# Designing a minibinder for PAI 1

The binder covers a surface of helices, strands and loops that mixes nonpolar and charged side chains. This surface belongs to protease synthase and sporulation negative regulatory protein PAI 1, from Bacillota.

Target sequence: MNGSSFLVHEMDYTGGTVTEDIQLRNYKASDYPEYKKLYEDSFSEMRDSLGLPRECCKSYDELASLSDSIFILEENSCILGSVAIYGNEIDDLLVAEGYRNNGYGRRLLRYAVEYLQKRNAERIFLHAADVNEKAVAMYLRNGFVITYSEKMR

Starting binder, 92 residues: MDLSREYELNVEGYRFTLRPDEGEVVVRDREGNTLRLRLRPERVEHDGRPSIRFIVEVGGREVEAIIPVNADVFERYKLIKRFFTAILEAIR

Folding the sequences together gives this model.
Amino acid sequence: MNGSSFLVHEMDYTGGTVTEDIQLRNYKASDYPEYKKLYEDSFSEMRDSLGLPRECCKSYDELASLSDSIFILEENSCILGSVAIYGNEIDDLLVAEGYRNNGYGRRLLRYAVEYLQKRNAERIFLHAADVNEKAVAMYLRNGFVITYSEKMR
Amino acid sequence: MDLSREYELNVEGYRFTLRPDEGEVVVRDREGNTLRLRLRPERVEHDGRPSIRFIVEVGGREVEAIIPVNADVFERYKLIKRFFTAILEAIR
């Protein structure tokens, strides 16, 4: 079946020093209903294409325990986007449906790169499924290169 | 998580294979040298989810991973990659 396998790219940041002036706050447990919706909406097309359930967000307690690693873009008391930073890895880059294609994904990515650069990270990297073509293209345009790919089944 | 399958991926130039049914993790370097580590699976409950606790002893240390039985392909990949990374650190 054509949709039974795909590649996960590991991508490393090889660009220059980044400065990003967007203001983010950390996740808090009360965000869970809005964050869960954002998370699952953000991956729904990709997961549909792979035949995977749309329900994929971590539990309330798991996310609460990761609050310091999750950064929220909030405007007018609404979550517009998010990015997570786990160690030296950037993950879960999310933009609310009504705000996509306005540069917020790039700004969130750049925030995470700057955050890690300021902490003297020896490596800044992320993972992206090859079927998520828009994300891969955005990462490539923003200083990331594919350094390894793994076949998933 | 299907315990009858092998799960293979690359970590820092080393090729790792998790073989739950065979009870081992196999580590292969770029030159083809192979290290076989004993893997001990144990059924547990973790955060309300039935899970498998995998334990490898290497370098006098225990390295563990807890992987939910119903983990999807992305969750499983991340957890296994983290497990293999910790094993590699323990080898060094």

Every structure and outcome here is computed, with nothing measured in a lab. Each variant is made from, and compared with, the template: the best design so far.

## Variant 1

Problem: Binder strand residue Asn10 touches target Tyr148. On the binder's helix, Tyr77 contacts target Val8 and Met152 and hydrogen-bonds to His127, while Lys81 pairs with target Glu10. True or false: editing Asn10 to Phe, Tyr77 to Ile and Lys81 to Thr weakens predicted binding.

Solution: True, greatly. No reliable pose emerges. Lost helix contacts may be responsible, but the edits cannot be separated.

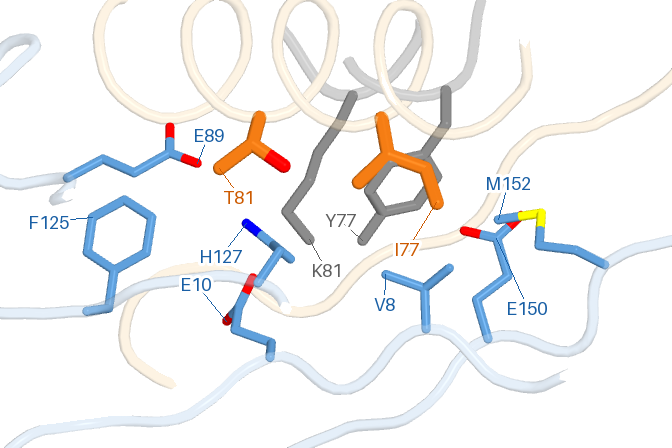
Tyr77 to Ile and Lys81 to Thr (old gray, new orange), with target Val8, Glu10, His127 and Met152 in blue. The close-ups each come from a single predicted structure, whose polar contacts are dashed; the description keeps to bonds found in a majority of the models.

## Variant 2

Problem: Binder helix residue Phe74 nestles among target Phe6, Met46, Leu50, Leu52 and Ala129. Would the Phe74 to Arg variant be preferred?

Solution: No, the template is predicted to bind far better. The variant cannot be placed with confidence, probably because this nonpolar pocket offers a buried charge no partner.

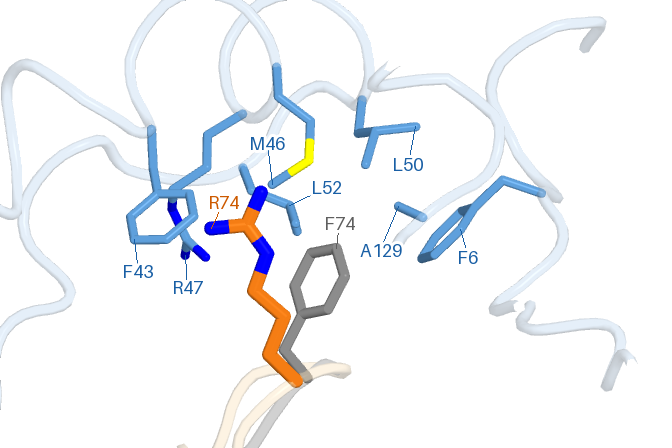
Phe74 to Arg, overlaid on the template's pose, with target Phe6, Met46 and Leu52.

## Variant 3

Problem: Binder helix residue Lys78 forms a salt bridge with target Asp91. Lys78 to His: keep or toss?

Solution: Either. Predicted binding is about the same, and the template stays. Histidine makes no lasting contact, suggesting that the bridge contributes little.

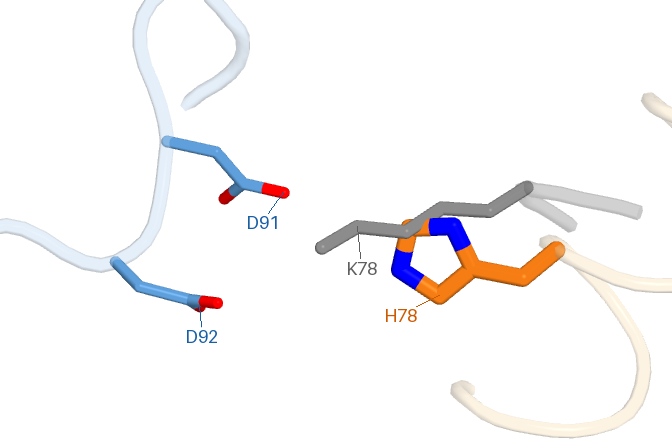
Lys78 to His, with target Asp91 and Asp92.

## Variant 4

Problem: Binder strand residue Leu9 touches target Glu150, while Tyr77 and Lys78 engage target His127 and Asp91 respectively. Does editing Leu9 to Lys, Tyr77 to Val and Lys78 to Tyr leave binding intact?

Solution: No, predicted binding is badly impaired, with no dependable pose. Variant 1 also removes the Tyr77 ring, making that loss a suspect, though an unproven one.

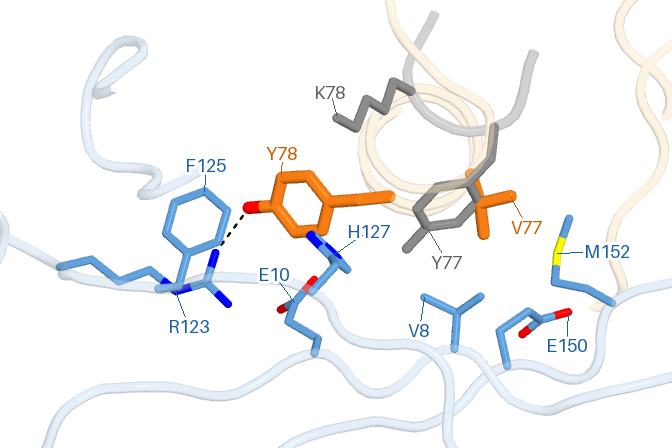
Tyr77 to Val and Lys78 to Tyr, with target Val8, His127 and Met152.

## Variant 5

Problem: Binder loop residue Asp72 pairs with target Arg47. True or false: with Asp72 to Val, the binder no longer matches the template.

Solution: False; it is predicted to bind about as well, and the template stays. In a shifted pose, valine meets target Tyr39, Phe43 and Cys56, while binder Arg15 releases target Tyr148 and Glu150. Gains and losses plausibly cancel.

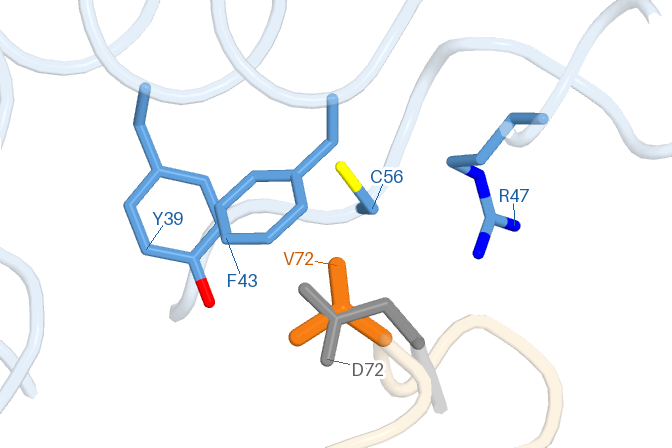
Asp72 to Val, overlaid in the new pose, with target Tyr39, Phe43, Arg47 and Cys56.

## Variant 6

Problem: Binder Asn10, Asp72 and Phe74 meet the target's Tyr148, Arg47 and nonpolar pocket respectively. Would a variant with Asn10 to Leu, Asp72 to Glu and Phe74 to Val be preferred?

Solution: No, modelled binding is far worse and the pose uncertain. Valine may underfill the pocket, although the other edits could contribute.

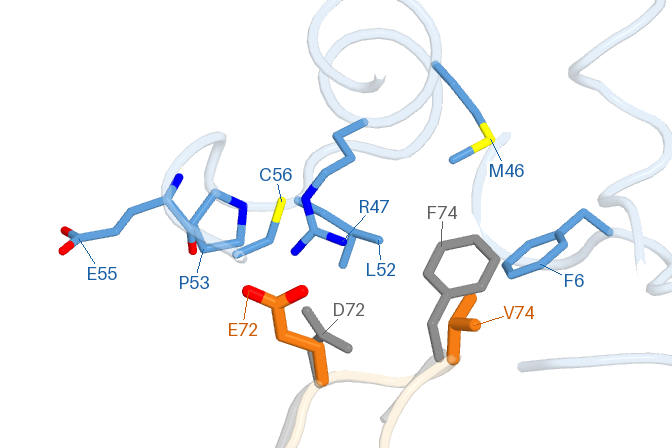
Phe74 to Val and Asp72 to Glu, overlaid on the template's pose, with target Phe6, Met46 and Arg47.

## Variant 7

Problem: Binder Lys78 still pairs with target Asp91. Lys78 to Asn: keep or toss?

Solution: Either. Computed binding hardly changes, so the template stays. Asparagine finds no steady partner, and the bridge again looks dispensable.

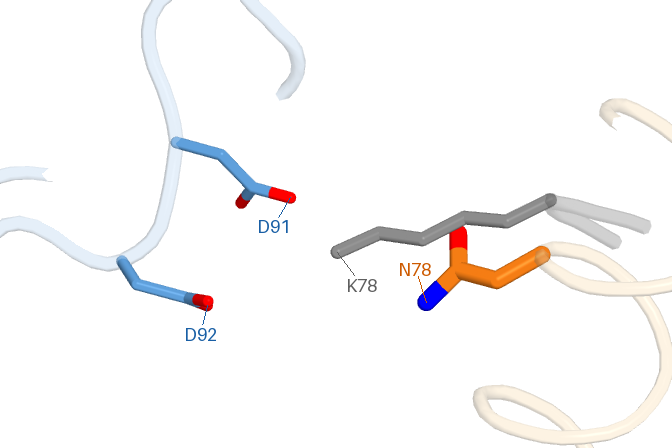
Lys78 to Asn, with target Asp91 and Asp92.

## Variant 8

Problem: Binder Phe74 occupies the pocket around target Phe6 and Met46. Does Phe74 to Pro leave binding intact?

Solution: No, predicted binding falls sharply, leaving no trustworthy pose. Proline likely sacrifices packing and may also distort the helix.

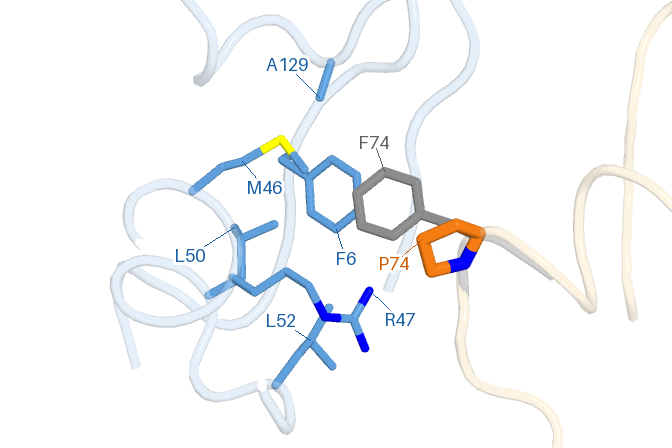
Phe74 to Pro, overlaid on the template's pose, with target Phe6, Met46 and Leu52.

## Variant 9

Problem: Binder loop residue Arg5 grazes target Arg153. True or false: with Arg5 to Glu, predicted binding falls below the template's.

Solution: False; it is predicted to improve, and this becomes the template. Glutamate touches target Met1 and Asn2, hydrogen-bonding to the Met1 backbone. The pose shifts: binder Glu8 pairs with target Arg153, and binder Asn10 trades target Tyr148 for Glu150. Removing a positive charge near Arg153 may favor this arrangement.

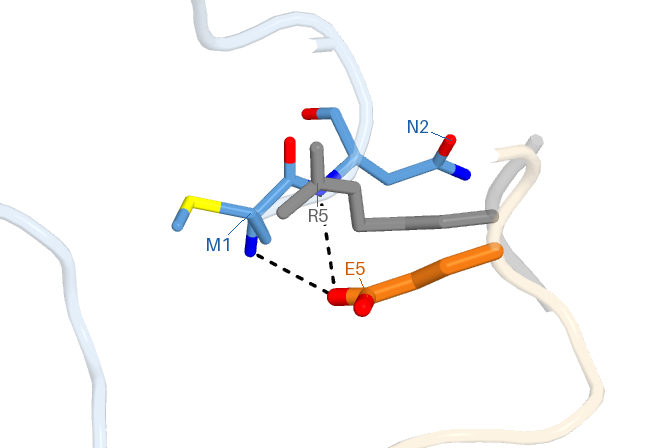
Arg5 to Glu, overlaid in the new pose, with target Met1 and Asn2.

## Variant 10

Problem: Binder loop residue Asn70 contacts target Glu55 and Cys56, and binder Phe74 and Tyr77 now both lie against target Val8 and His127. Would a variant with Asn70 to Ile, Phe74 to Tyr and Tyr77 to Ala be preferred?

Solution: No, the template is expected to bind far better. No convincing pose appears. Burying a hydroxyl at 74 or losing the ring at 77 could be costly, but neither is tested alone.

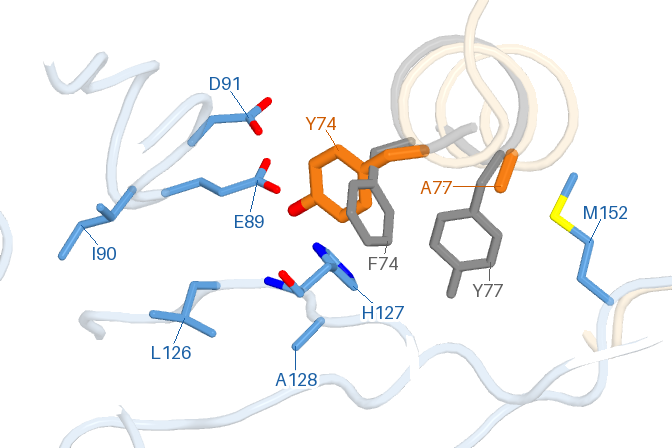
Phe74 to Tyr and Tyr77 to Ala, overlaid on the template's pose, with target Asp91, His127 and Met152.

## Variant 11

Problem: Binder helix residue Arg76 leans on target Met152. Arg76 to Glu: keep or toss?

Solution: Keep; predicted binding improves greatly, giving a new template. Glutamate retains that contact and forms a salt bridge with target Arg153, likely turning repulsion into attraction. The backbones of binder Glu8 and Ala71 also gain hydrogen bonds to target Met152 and Arg47 respectively.

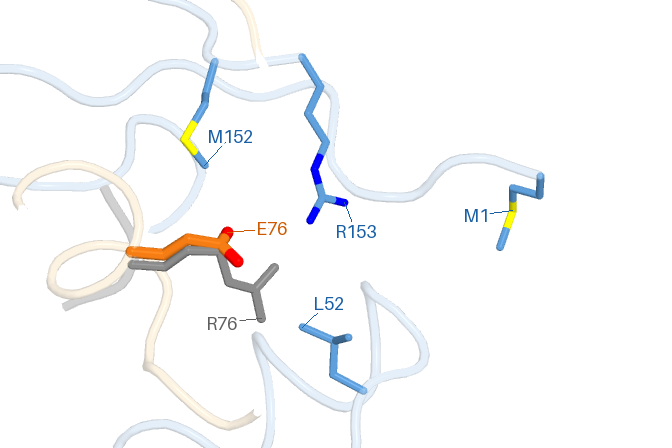
Arg76 to Glu, with target Met152 and Arg153.

## Variant 12

Problem: Binder helix residue Ile80 just brushes target Met152. Does Ile80 to Tyr leave binding intact?

Solution: No, it impairs modelled binding. Tyrosine makes no stable contact, and binder Tyr7, Glu8 and Leu9 lose their hold on Met152. The larger ring may disturb the binder's strand.

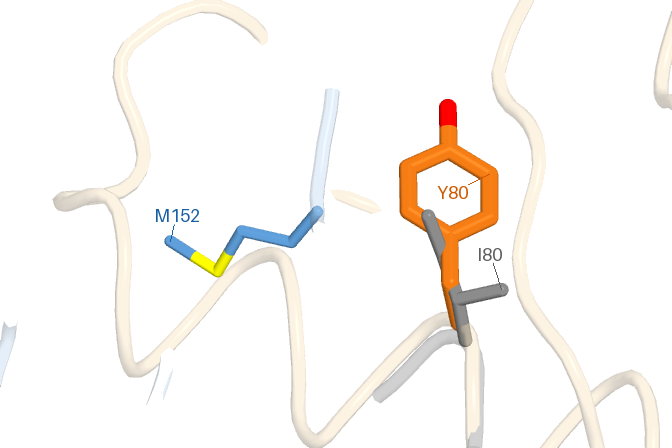
Ile80 to Tyr, with target Met152.

## Variant 13

Problem: Binder loop residue Asp47 and helix residue Glu75 sit near the like-charged target Glu62, with Glu75 bridging to target Lys58. Binder Phe74 touches target Val8, Phe43 and His127 through Ala129. True or false: editing Asp47 to Trp, Phe74 to Ile and Glu75 to Asp weakens predicted binding.

Solution: False; it improves in the prediction, and all three edits enter the template. Tryptophan rests against target Asp61 and Glu62. Isoleucine keeps the old contacts except Phe43, and aspartate keeps the bridge but approaches target Asp91. Replacing repulsion with packing at 47 may help, though no edit earns individual credit.

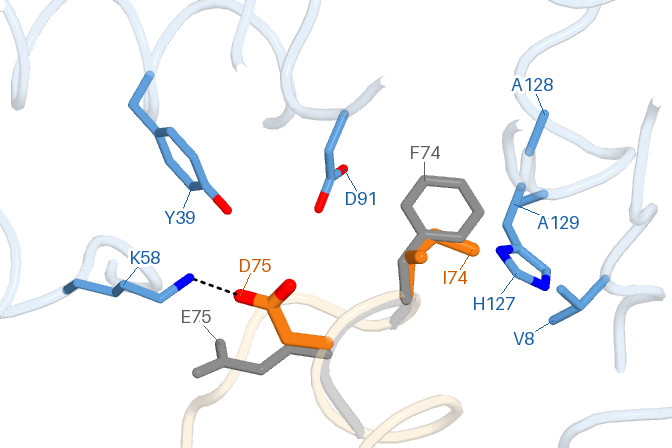
Phe74 to Ile and Glu75 to Asp, with target Val8, Lys58, Asp91 and His127.

## Variant 14

Problem: Binder Leu9 rests on target Glu150. Would the Leu9 to Tyr variant be preferred?

Solution: No; neither is predicted to bind better, so the template stays. Tyrosine adds packing against target Met152 and a hydrogen bond to its backbone. Binder Tyr7 and Glu76 lose that partner, however, suggesting an even exchange.

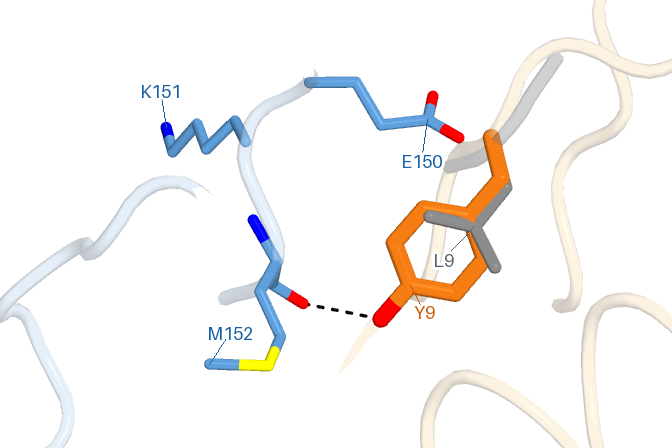
Leu9 to Tyr, with target Glu150, Lys151 and Met152.

## Variant 15

Problem: Binder Asn70 now touches target Pro53. Asn70 to Gln: keep or toss?

Solution: Either. Predicted binding is essentially unaffected, and the template stays. The longer amide still meets Pro53 and appears to do the same job.

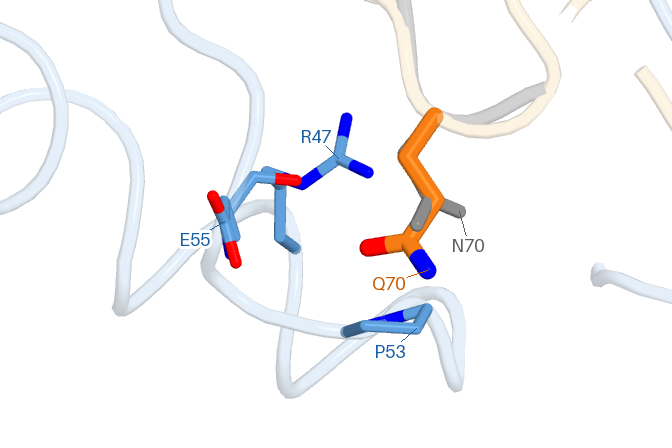
Asn70 to Gln, with target Arg47, Pro53 and Glu55.

## Variant 16

Problem: Binder Leu9 and Lys81 both contact target Glu150, and binder Trp47 covers target Asp61 and Glu62. Does editing Leu9 to Pro, Trp47 to Tyr and Lys81 to Arg leave binding intact?

Solution: No, computed binding is far worse. Tyrosine and arginine preserve the old contacts, but proline scarcely reaches Glu150, and binder Glu76 loses target Arg153. Proline may distort the strand, though its effect is not isolated.

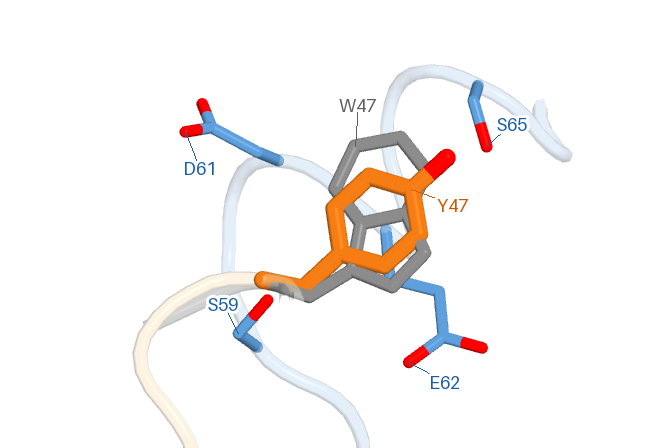
Trp47 to Tyr, with target Ser59, Asp61, Glu62 and Ser65.

## Variant 17

Problem: Binder Glu76 touches target Met152 and pairs with Arg153. True or false: Glu76 to Trp weakens predicted binding.

Solution: True, it is expected to bind less well. Tryptophan contacts target Leu52 instead, which apparently cannot compensate for the lost charge pair.

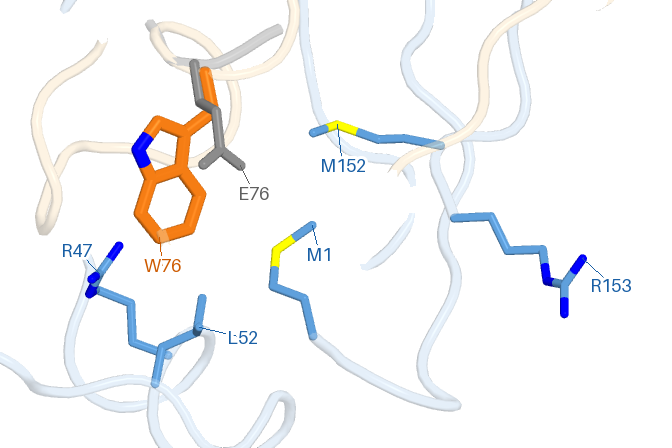
Glu76 to Trp, with target Leu52, Met152 and Arg153.

## Variant 18

Problem: Binder Ile74 fits against target Val8, His127, Ala128 and Ala129. Would the Ile74 to Asn variant be preferred?

Solution: No, the template is predicted to bind better. Asparagine only skims those residues, and its polar amide probably suits this largely nonpolar patch poorly.

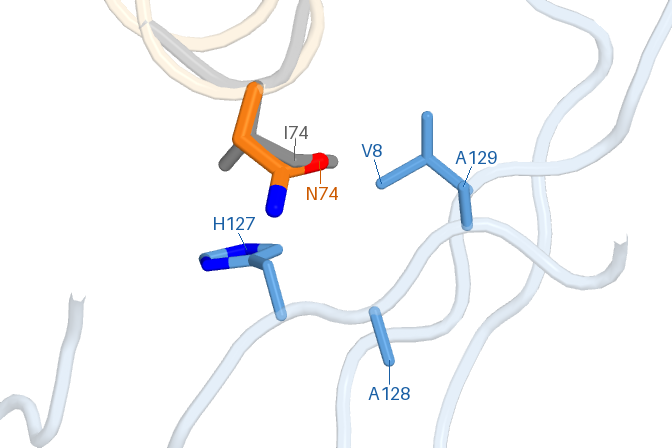
Ile74 to Asn, with target Val8, His127, Ala128 and Ala129.

## What the target wants

Variant 13 is the overall best and is predicted to bind far better than the start. It carries Arg5 to Glu, Asp47 to Trp, Phe74 to Ile, Glu75 to Asp and Arg76 to Glu.

Final sequence: MDLSEEYELNVEGYRFTLRPDEGEVVVRDREGNTLRLRLRPERVEHWGRPSIRFIVEVGGREVEAIIPVNADVIDEYKLIKRFFTAILEAIR

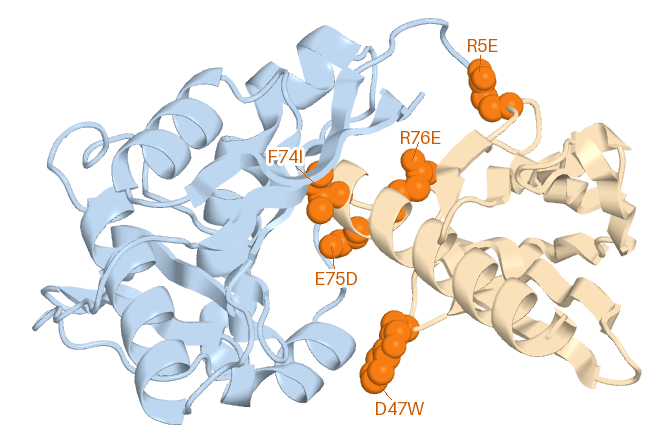
The final complex, with the target pale blue, the binder pale orange and side chains that differ from the start as orange spheres.

The predictions favor an interface centered on the binder's helix. Position 74 suits a sizable nonpolar side chain, Phe or Ile, against target Val8 and His127 through Ala129. Position 76 suits glutamate facing target Arg153. Tyr77, against target Val8, Glu150 and Met152, looks worth retaining, although it is only changed alongside other residues.

Outside the helix, the predictions favor Glu over Arg at binder position 5 and, less certainly, Trp over Asp at 47, near target Glu62. Binder positions 70, 72 and 78 tolerate the single edits tried, and 9 accepts Tyr. The choices to avoid are Arg, Pro or Asn at 74, Arg or Trp at 76, Tyr at 80 and possibly Pro at 9.